# Side chains at a minibinder's interface with a flavodoxin domain

The surface covered by the binder combines loops bearing aromatic and basic side chains with helices that mix hydrophobic and charged ones. It belongs to a flavodoxin domain-containing protein from Bacillota, and the binder is a three-helix chain of 70 residues. All structures and binding effects here are computed rather than measured, and may be mistaken.

Target sequence: MSNKIIVYATRYGASKEYALRIAKRKDFAIFPYKEIPKSAHYDEIILVAPIYAGKIFGLKNIIKETNNAEKKKITIITVGVYNPNRDDNNLQIRNLVYNMLEKSMLELKMIHHLYGKLEIEKLSFVHKLLIQTLYRKAKKSSLEQLSENEKDIIKAIEQKRELDYYQLDKILESL

Starting binder: SEFKELFFVVSALFSASDDDDDDFDEQEAKFKEYFKRKFRRLDKNSDEEERKRIFKQLLDALFFFVQMLQ

Predicted complex (target, then binder):
């Protein structure tokens, strides 16, 4: 019997919100990335997580947990404030994932990219200060001088984005 | 591209060994130490071009820090 689990990594809950919606709609078991039960039976993992510093949170933990197990499939759903439709970025993320999985027991099934959200009022004081500093610096620059990263962060702060459940529901069809 | 350069440069600076587990608090501690070190160099440095370079590095690090706030 095919048995799929959802695994999430989250700091402020956006990745968990997406993961919970998938688990509810598909009736999959759901776990935080550090709390996958050793007794759990599964042949496919759906990881919902942010990207940071050349890694996808939770992926190294999953590779480690499955190292001496039967081969399994993995789908990765990234969550971030950068534009998820930027093909160059998505190709670089795909190459990173292939390299990380190369000697693992995990076969990549698919990667999806979703917008997260940035609820400034819910952040810690230190995180608020960092984001406000970046925002003020970016606002002093002309649009022609802004990097794509600066534009994405400005957009995330100003638009007060909600999670993209329309796009998530389309992804559900393939899960 | 801009993402490729930033993605891999920052990954080299902040990545633990391949065997380390991911941990939000650990990555935040690495970011804070990197930020403090670069900020000290910025504060001490009178060379305008080096100050610009360090400031750019701090902004790039802030961008990647923001990505993990999901």
């Amino acid at each position: 019997m095919s048995n799929k689990i959802i695994v999430y990594a989250t700091r402020y809950g956006a990745s968990k919100e997406y993961a919970l919606r998938i688990a509810k709609r598909k009736d999959f078991a759901i776990f935080p990335y550090k709390e996958i039960p050793k007794s759990a039976h599964y042949d496919e993992i759906i990881l919902v997580a942010p990207i940071y510093a050349g890694k996808i949170f939770g992926l190294k933990n999953i590779i480690k947990e499955t190292n001496n197990a039967e081969k399994k499939k993995i789908t990765i759903i990234t969550v971030g404030v950068y534009n998820p439709n930027r093909d160059d970025n998505n190709l670089q993320i795909r190459n990173l994932v292939y390299n990380m999985l190369e000697k693992s027991m995990l076969e990549l099934k698919m990667i999806h990219h979703l917008y997260g959200k940035l609820e400034i009022e819910k952040l810690s004081f230190v995180h608020k200060l960092l984001i406000q500093t970046l925002y003020r610096k970016a606002k002093k620059s002309s649009l022609e001088q802004l990097s794509e990263n600066e534009k994405d962060i400005i957009k995330a702060i100003e638009q007060k984005r909600e999670l993209d459940y329309y796009q998530l529901d389309k992804i559900l069809e393939s899960l | 591209s801009e993402f490729k350069e930033l993605f891999f440069v920052v990954s080299a600076l902040f990545s633990a060994s391949d065997d380390d587990d991911d941990d939000f608090d650990e990555q935040e501690a690495k970011f804070k130490e990197y930020f403090k070190r670069k900020f000290r160099r910025l504060d001490k440095n009178s060379d305008e071009e080096e100050r610009k370079r360090i400031f750019k590095q701090l902004l790039d690090a802030l961008f990647f820090f923001v990505q993990m706030l999901q």

Each candidate makes replacements in the template, the best binder so far, and is compared with it.

## The third helix

The first candidate is R41K+F55Y. Binder Arg41 has no stable target contact, while Phe55 rests against target Lys137. The candidate is predicted to bind more tightly and becomes the template. Lys41 also lacks a stable contact, but Tyr55 hydrogen-bonds to Lys137. Its hydroxyl plausibly suits the charged partner, although neither replacement is tested alone.

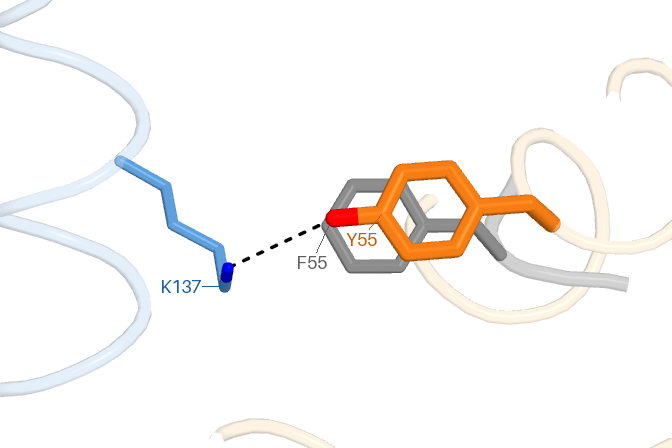
F55Y beside target Lys137, with the old side chain gray, the new one orange and the target blue. Here and below, any dashes link polar atoms that lie close in one sampled model; a bond that most other predictions lack is treated as absent in the text.

In F64D+M68T, binder Phe64 starts against target Tyr52 and Ala53, and Met68 against Tyr52 and Phe57. The pair is expected to help and is carried forward. Thr68 keeps both aromatic partners, while Asp64 stays against Tyr52 and hydrogen-bonds to target Tyr82. Smaller, polar side chains may fit well among these tyrosines.

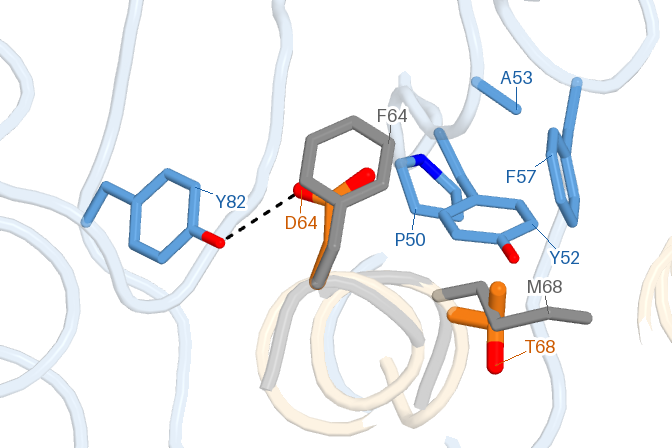
F64D+M68T with target Tyr52, Ala53, Phe57 and Tyr82.

## The terminal pocket and its surroundings

D64L+Q70W alters that aspartate and the binder's last residue. Gln70 lies in a pocket lined by target Ala14, Pro50, Val79, Gly80 and Gly116, its backbone hydrogen-bonded to Thr10 and the Gly13–Ser15 segment. This is a poorer predicted binder, so the template stands. Leu64 touches target Ala53 but cannot bond to Tyr82, and Trp70 moves toward Leu118, Ile153 and Ile157, losing the backbone bonds. The ring may be too large for the pocket, though either replacement could be responsible.

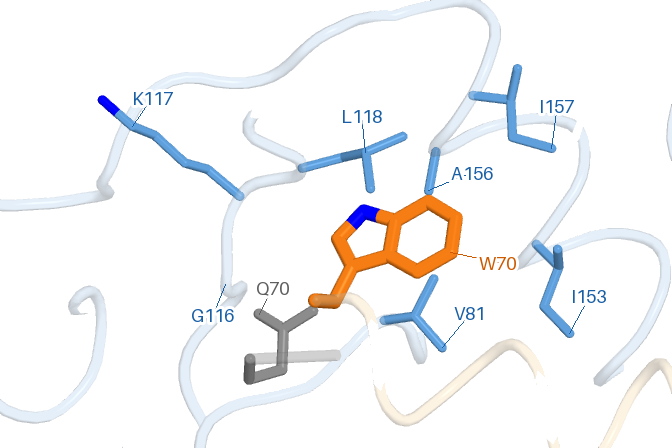
Q70W with target Val81, Lys117, Leu118, Ile153 and Ile157.

F63S+L69F+Q70H changes Gln70 together with binder Phe63, which contacts target Leu134, Ala138, Glu150 and Ile153, and Leu69, which contacts Tyr12, Leu118, His127 and Ile131. Predicted binding is about the same, and the template stays. Ser63 retains only Leu134 and Glu150, Phe69 shifts toward target Arg11 and Leu123, and His70 stays in the pocket with different backbone bonds. Gains and losses may cancel.

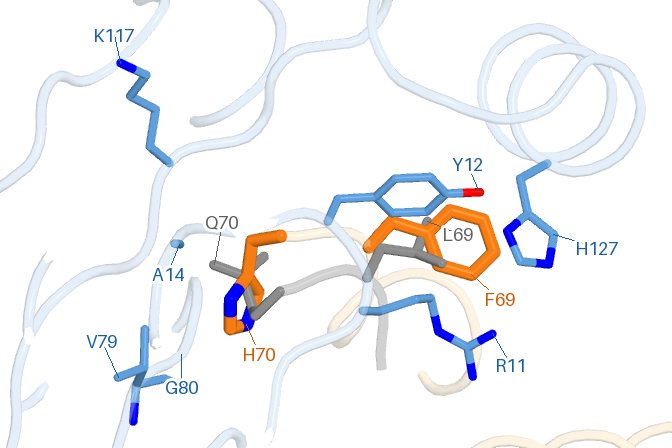
L69F+Q70H with target Arg11, Tyr12, Ala14, Val79 and His127.

Q70L alone removes the amide that bonds to the backbone of target Lys117. It is expected to make little difference and is not kept. Leu70 lies against target Val79, Gly80 and Val81, while its backbone bonds to Thr10, Arg11 and Tyr12. Backbone anchoring may matter more here than the amide.

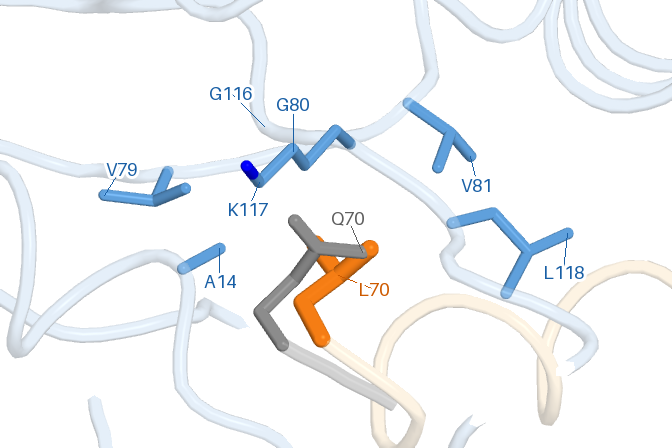
Q70L with target Val79, Gly80, Val81 and Lys117.

## Charged contacts

E2K+E5S+D60L removes acidic binder residues. Glu2 grazes target Lys137, Glu5 lies on Thr133 and forms salt bridges with Arg136 and Lys137, and Asp60 sits near the like-charged Glu150. The candidate is predicted to bind more weakly and is dropped. The binder shifts, leaving Lys2 without a stable partner and Ser5 only brushing target Gln92 and Asn149, while Leu60 rests on Glu150. Losing the salt bridges probably outweighs any relief from repulsion.

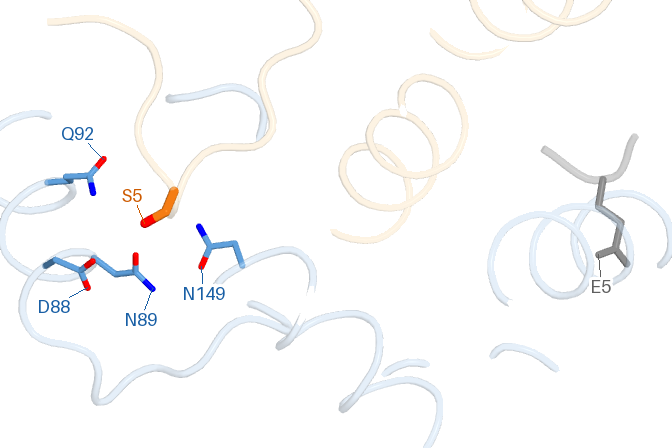
E5S near target Asp88, Asn89, Gln92 and Asn149, with the old binder superimposed on the new pose.

E28R+Q70E replaces binder Glu28, which pairs with target Arg11, and the pocket residue Gln70. The result is an equally good predicted binder, and the template is unchanged. Arg28 finds no lasting contact, while Glu70 hydrogen-bonds to target Thr10, Ser15 and the backbone of Arg11 and Tyr12. Such loops bind phosphate in flavodoxins, so a carboxylate may suit this one and offset the lost salt bridge.

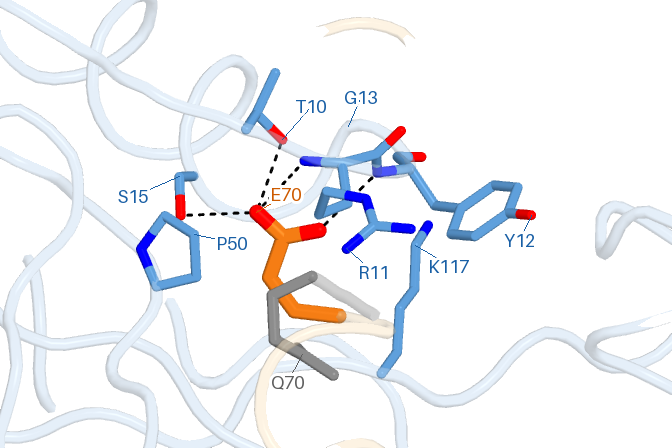
Q70E with target Thr10, Arg11, Tyr12 and Ser15.

In F8P+E26D+D60S, the outgoing binder residues are Phe8 on target Leu129, Glu26 paired with Lys60, and Asp60 near Glu150. Predicted binding hardly changes, and the candidate is set aside. Pro8 only skims Leu129 and Asp26 loses the salt bridge, but Ser60 hydrogen-bonds to Glu150, which may compensate.

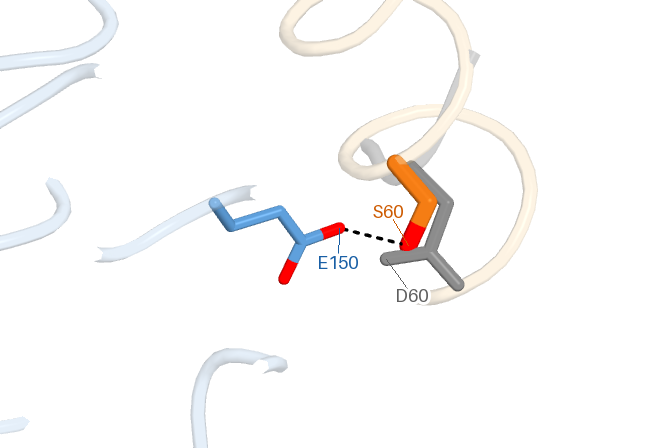
D60S beside target Glu150.

## Packing along the third helix

F63P+F65W replaces binder Phe63, set against target Leu134 and Ile153, and Phe65, which lies between Tyr52 and Leu130. The combination is expected to hurt severely and is discarded. No reliable bound arrangement emerges, so new contacts cannot be described. Proline lacks the backbone hydrogen that a helix needs and is the likelier cause, though tryptophan's bulk may contribute.

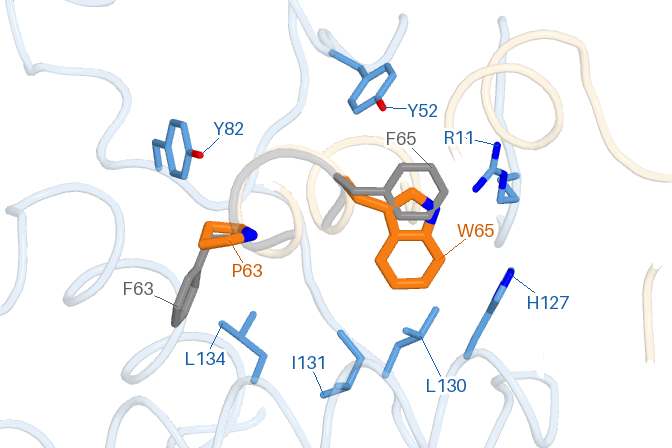
F63P+F65W with target Tyr52, Tyr82, Leu130 and Leu134.

F65Y adds a hydroxyl to that same ring between target Tyr52 and Leu130. It yields a better predicted binder and the next template. Tyr65 keeps both contacts and hydrogen-bonds to target Arg11, although binder Asp25 loses its salt bridge to that arginine. The gain probably comes from reaching a polar partner while preserving the packing.

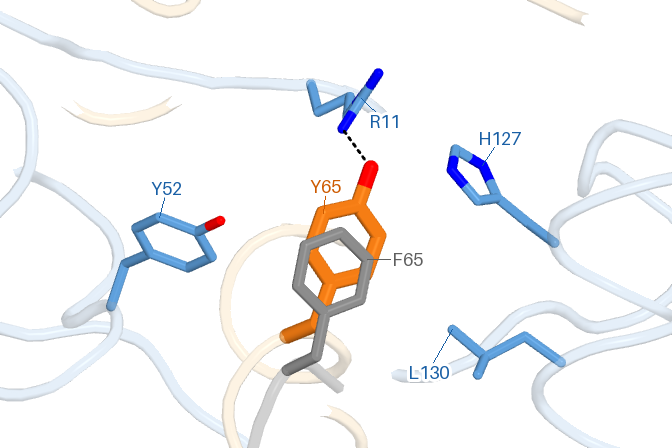
F65Y with target Arg11, Tyr52, His127 and Leu130.

L59Q+F63M changes binder Leu59, in slight contact with target Leu134 and Lys137, and Phe63, against Leu134, Glu150 and Ile153. The model predicts weaker binding, and the template holds. Gln59 remains marginal, while Met63 exchanges target Ile153 for Asn149. This candidate alone cannot show which replacement is costly.

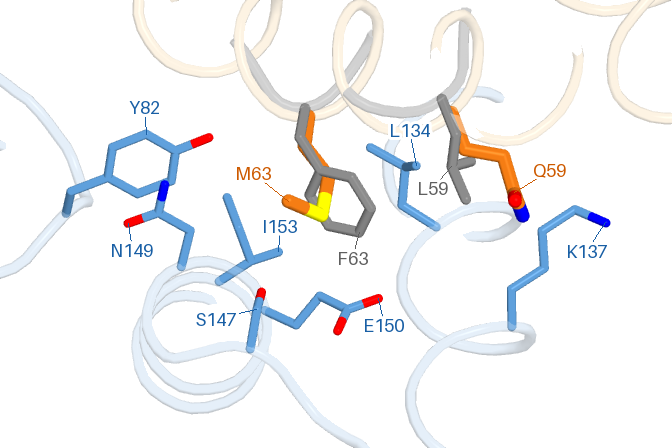
L59Q+F63M with target Leu134, Lys137, Asn149, Glu150 and Ile153.

K56R+F63M+V66A again replaces binder Phe63, along with Lys56, paired with target Glu150, and Val66, against Leu118 and Ile131. This candidate is predicted to bind more tightly and is adopted. Arg56 preserves the salt bridge, and Met63 reaches Asn149 while keeping Ile153. Ala66 touches the target only lightly, but binder Gln67 gains contact with target Tyr52 and Val81, and Leu69 with Ile131. A smaller residue may let its neighbors settle closer, though credit cannot be assigned.

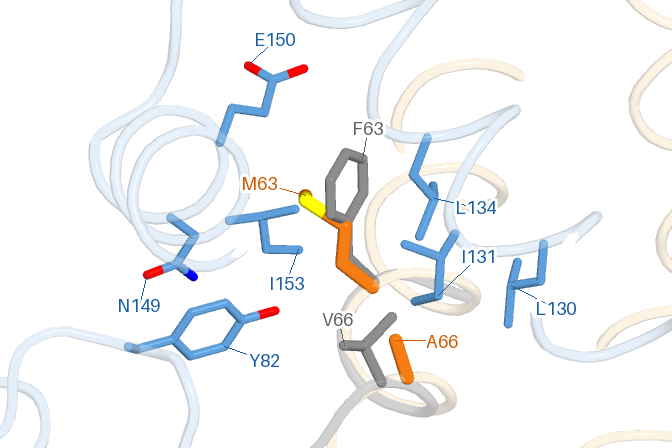
F63M+V66A with target Leu130, Ile131, Leu134, Asn149 and Ile153.

L59Q is next made alone, at the binder leucine that grazes target Leu134 and Lys137. It is expected to hurt and is rejected. Gln59 makes the same faint contacts, so these do not explain the loss. The result does suggest that glutamine, more than methionine, burdened L59Q+F63M.

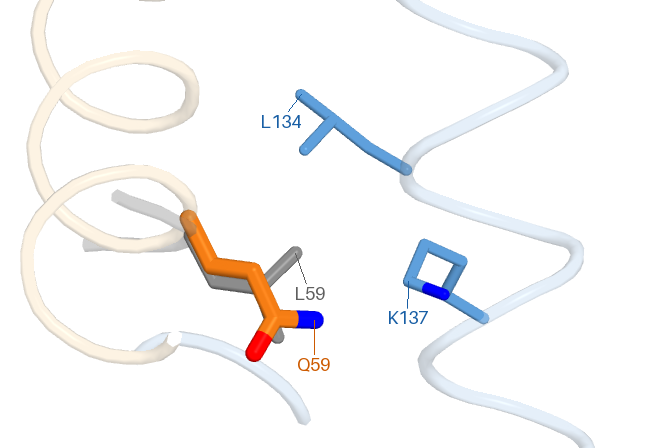
L59Q beside target Leu134 and Lys137.

## The first and second helices

E2D+F24I alters binder Glu2, at the fringe of target Lys137, and Phe24, against Thr10, Arg11 and Phe57. Predicted binding stays roughly level, and the template is retained. Asp2 forms salt bridges with target Lys137 and Lys140, while Ile24 gives up Thr10, so better charge pairing may balance reduced packing.

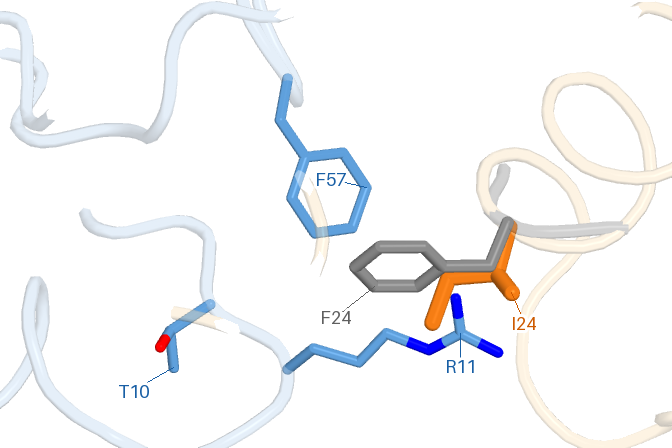
F24I with target Thr10, Arg11 and Phe57.

L13N+E26A replaces binder Leu13, against target Val126 and Leu130, and Glu26, paired with Lys60. It makes a poorer predicted binder and is not adopted. Asn13 keeps only Val126, Ala26 has no stable partner, and binder Glu5 loses its salt bridge to target Lys137. Since the Lys60 pairing was lost earlier without net cost, a polar residue on this hydrophobic patch is the likelier cause.

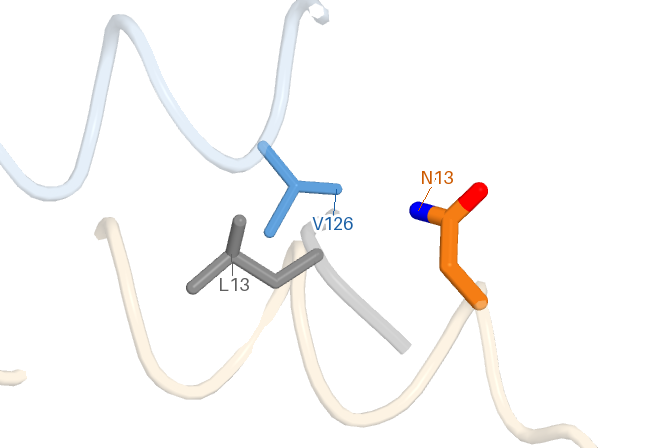
L13N beside target Val126, with the old binder superimposed on the new pose.

## What the target favors

The best design carries R41K+F55Y+K56R+F63M+F64D+Y65 chemistry from the adopted candidates; in full, its replacements are R41K+F55Y+K56R+F63M+F64D+F65Y+V66A+M68T. It is predicted to bind far more tightly than the starting binder, with a confidently modelled interface.

Final binder: SEFKELFFVVSALFSASDDDDDDFDEQEAKFKEYFKRKFRKLDKNSDEEERKRIYRQLLDALMDYAQTLQ

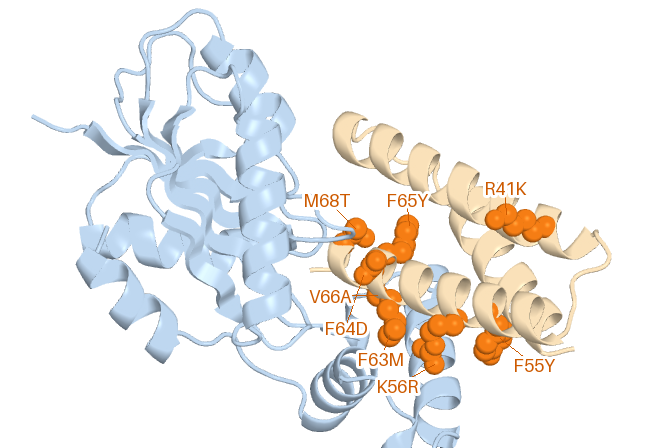
The final complex, with the target pale blue, the binder pale orange and side chains that differ from the start as orange spheres.

The predictions favor hydrophobic packing edged with polar contacts, although most replacements are judged only in combination. Target Val126, Leu130, Leu134 and Ile153 suit nonpolar partners such as binder Leu13 and Met63, and alanine suffices at position 66. Tyrosine is favored at binder positions 55, beside target Lys137, and 65, on Leu130, although the bond from Tyr65 to Arg11 does not persist in the final model. Binder Asp64 and Thr68 suit the region around target Tyr52 and Tyr82.

Charge pairing favors an acid at binder position 5, facing target Arg136 and Lys137, and a base at 56, facing Glu150. Binder position 70 accepts glutamine, histidine, leucine or glutamate, each hydrogen-bonded to the target loop that begins at Thr10. The predictions argue most directly against glutamine at binder position 59, and more tentatively against proline at 63, tryptophan at 65 or 70, leucine at 64, asparagine at 13 and removal of the first helix's acidic residues.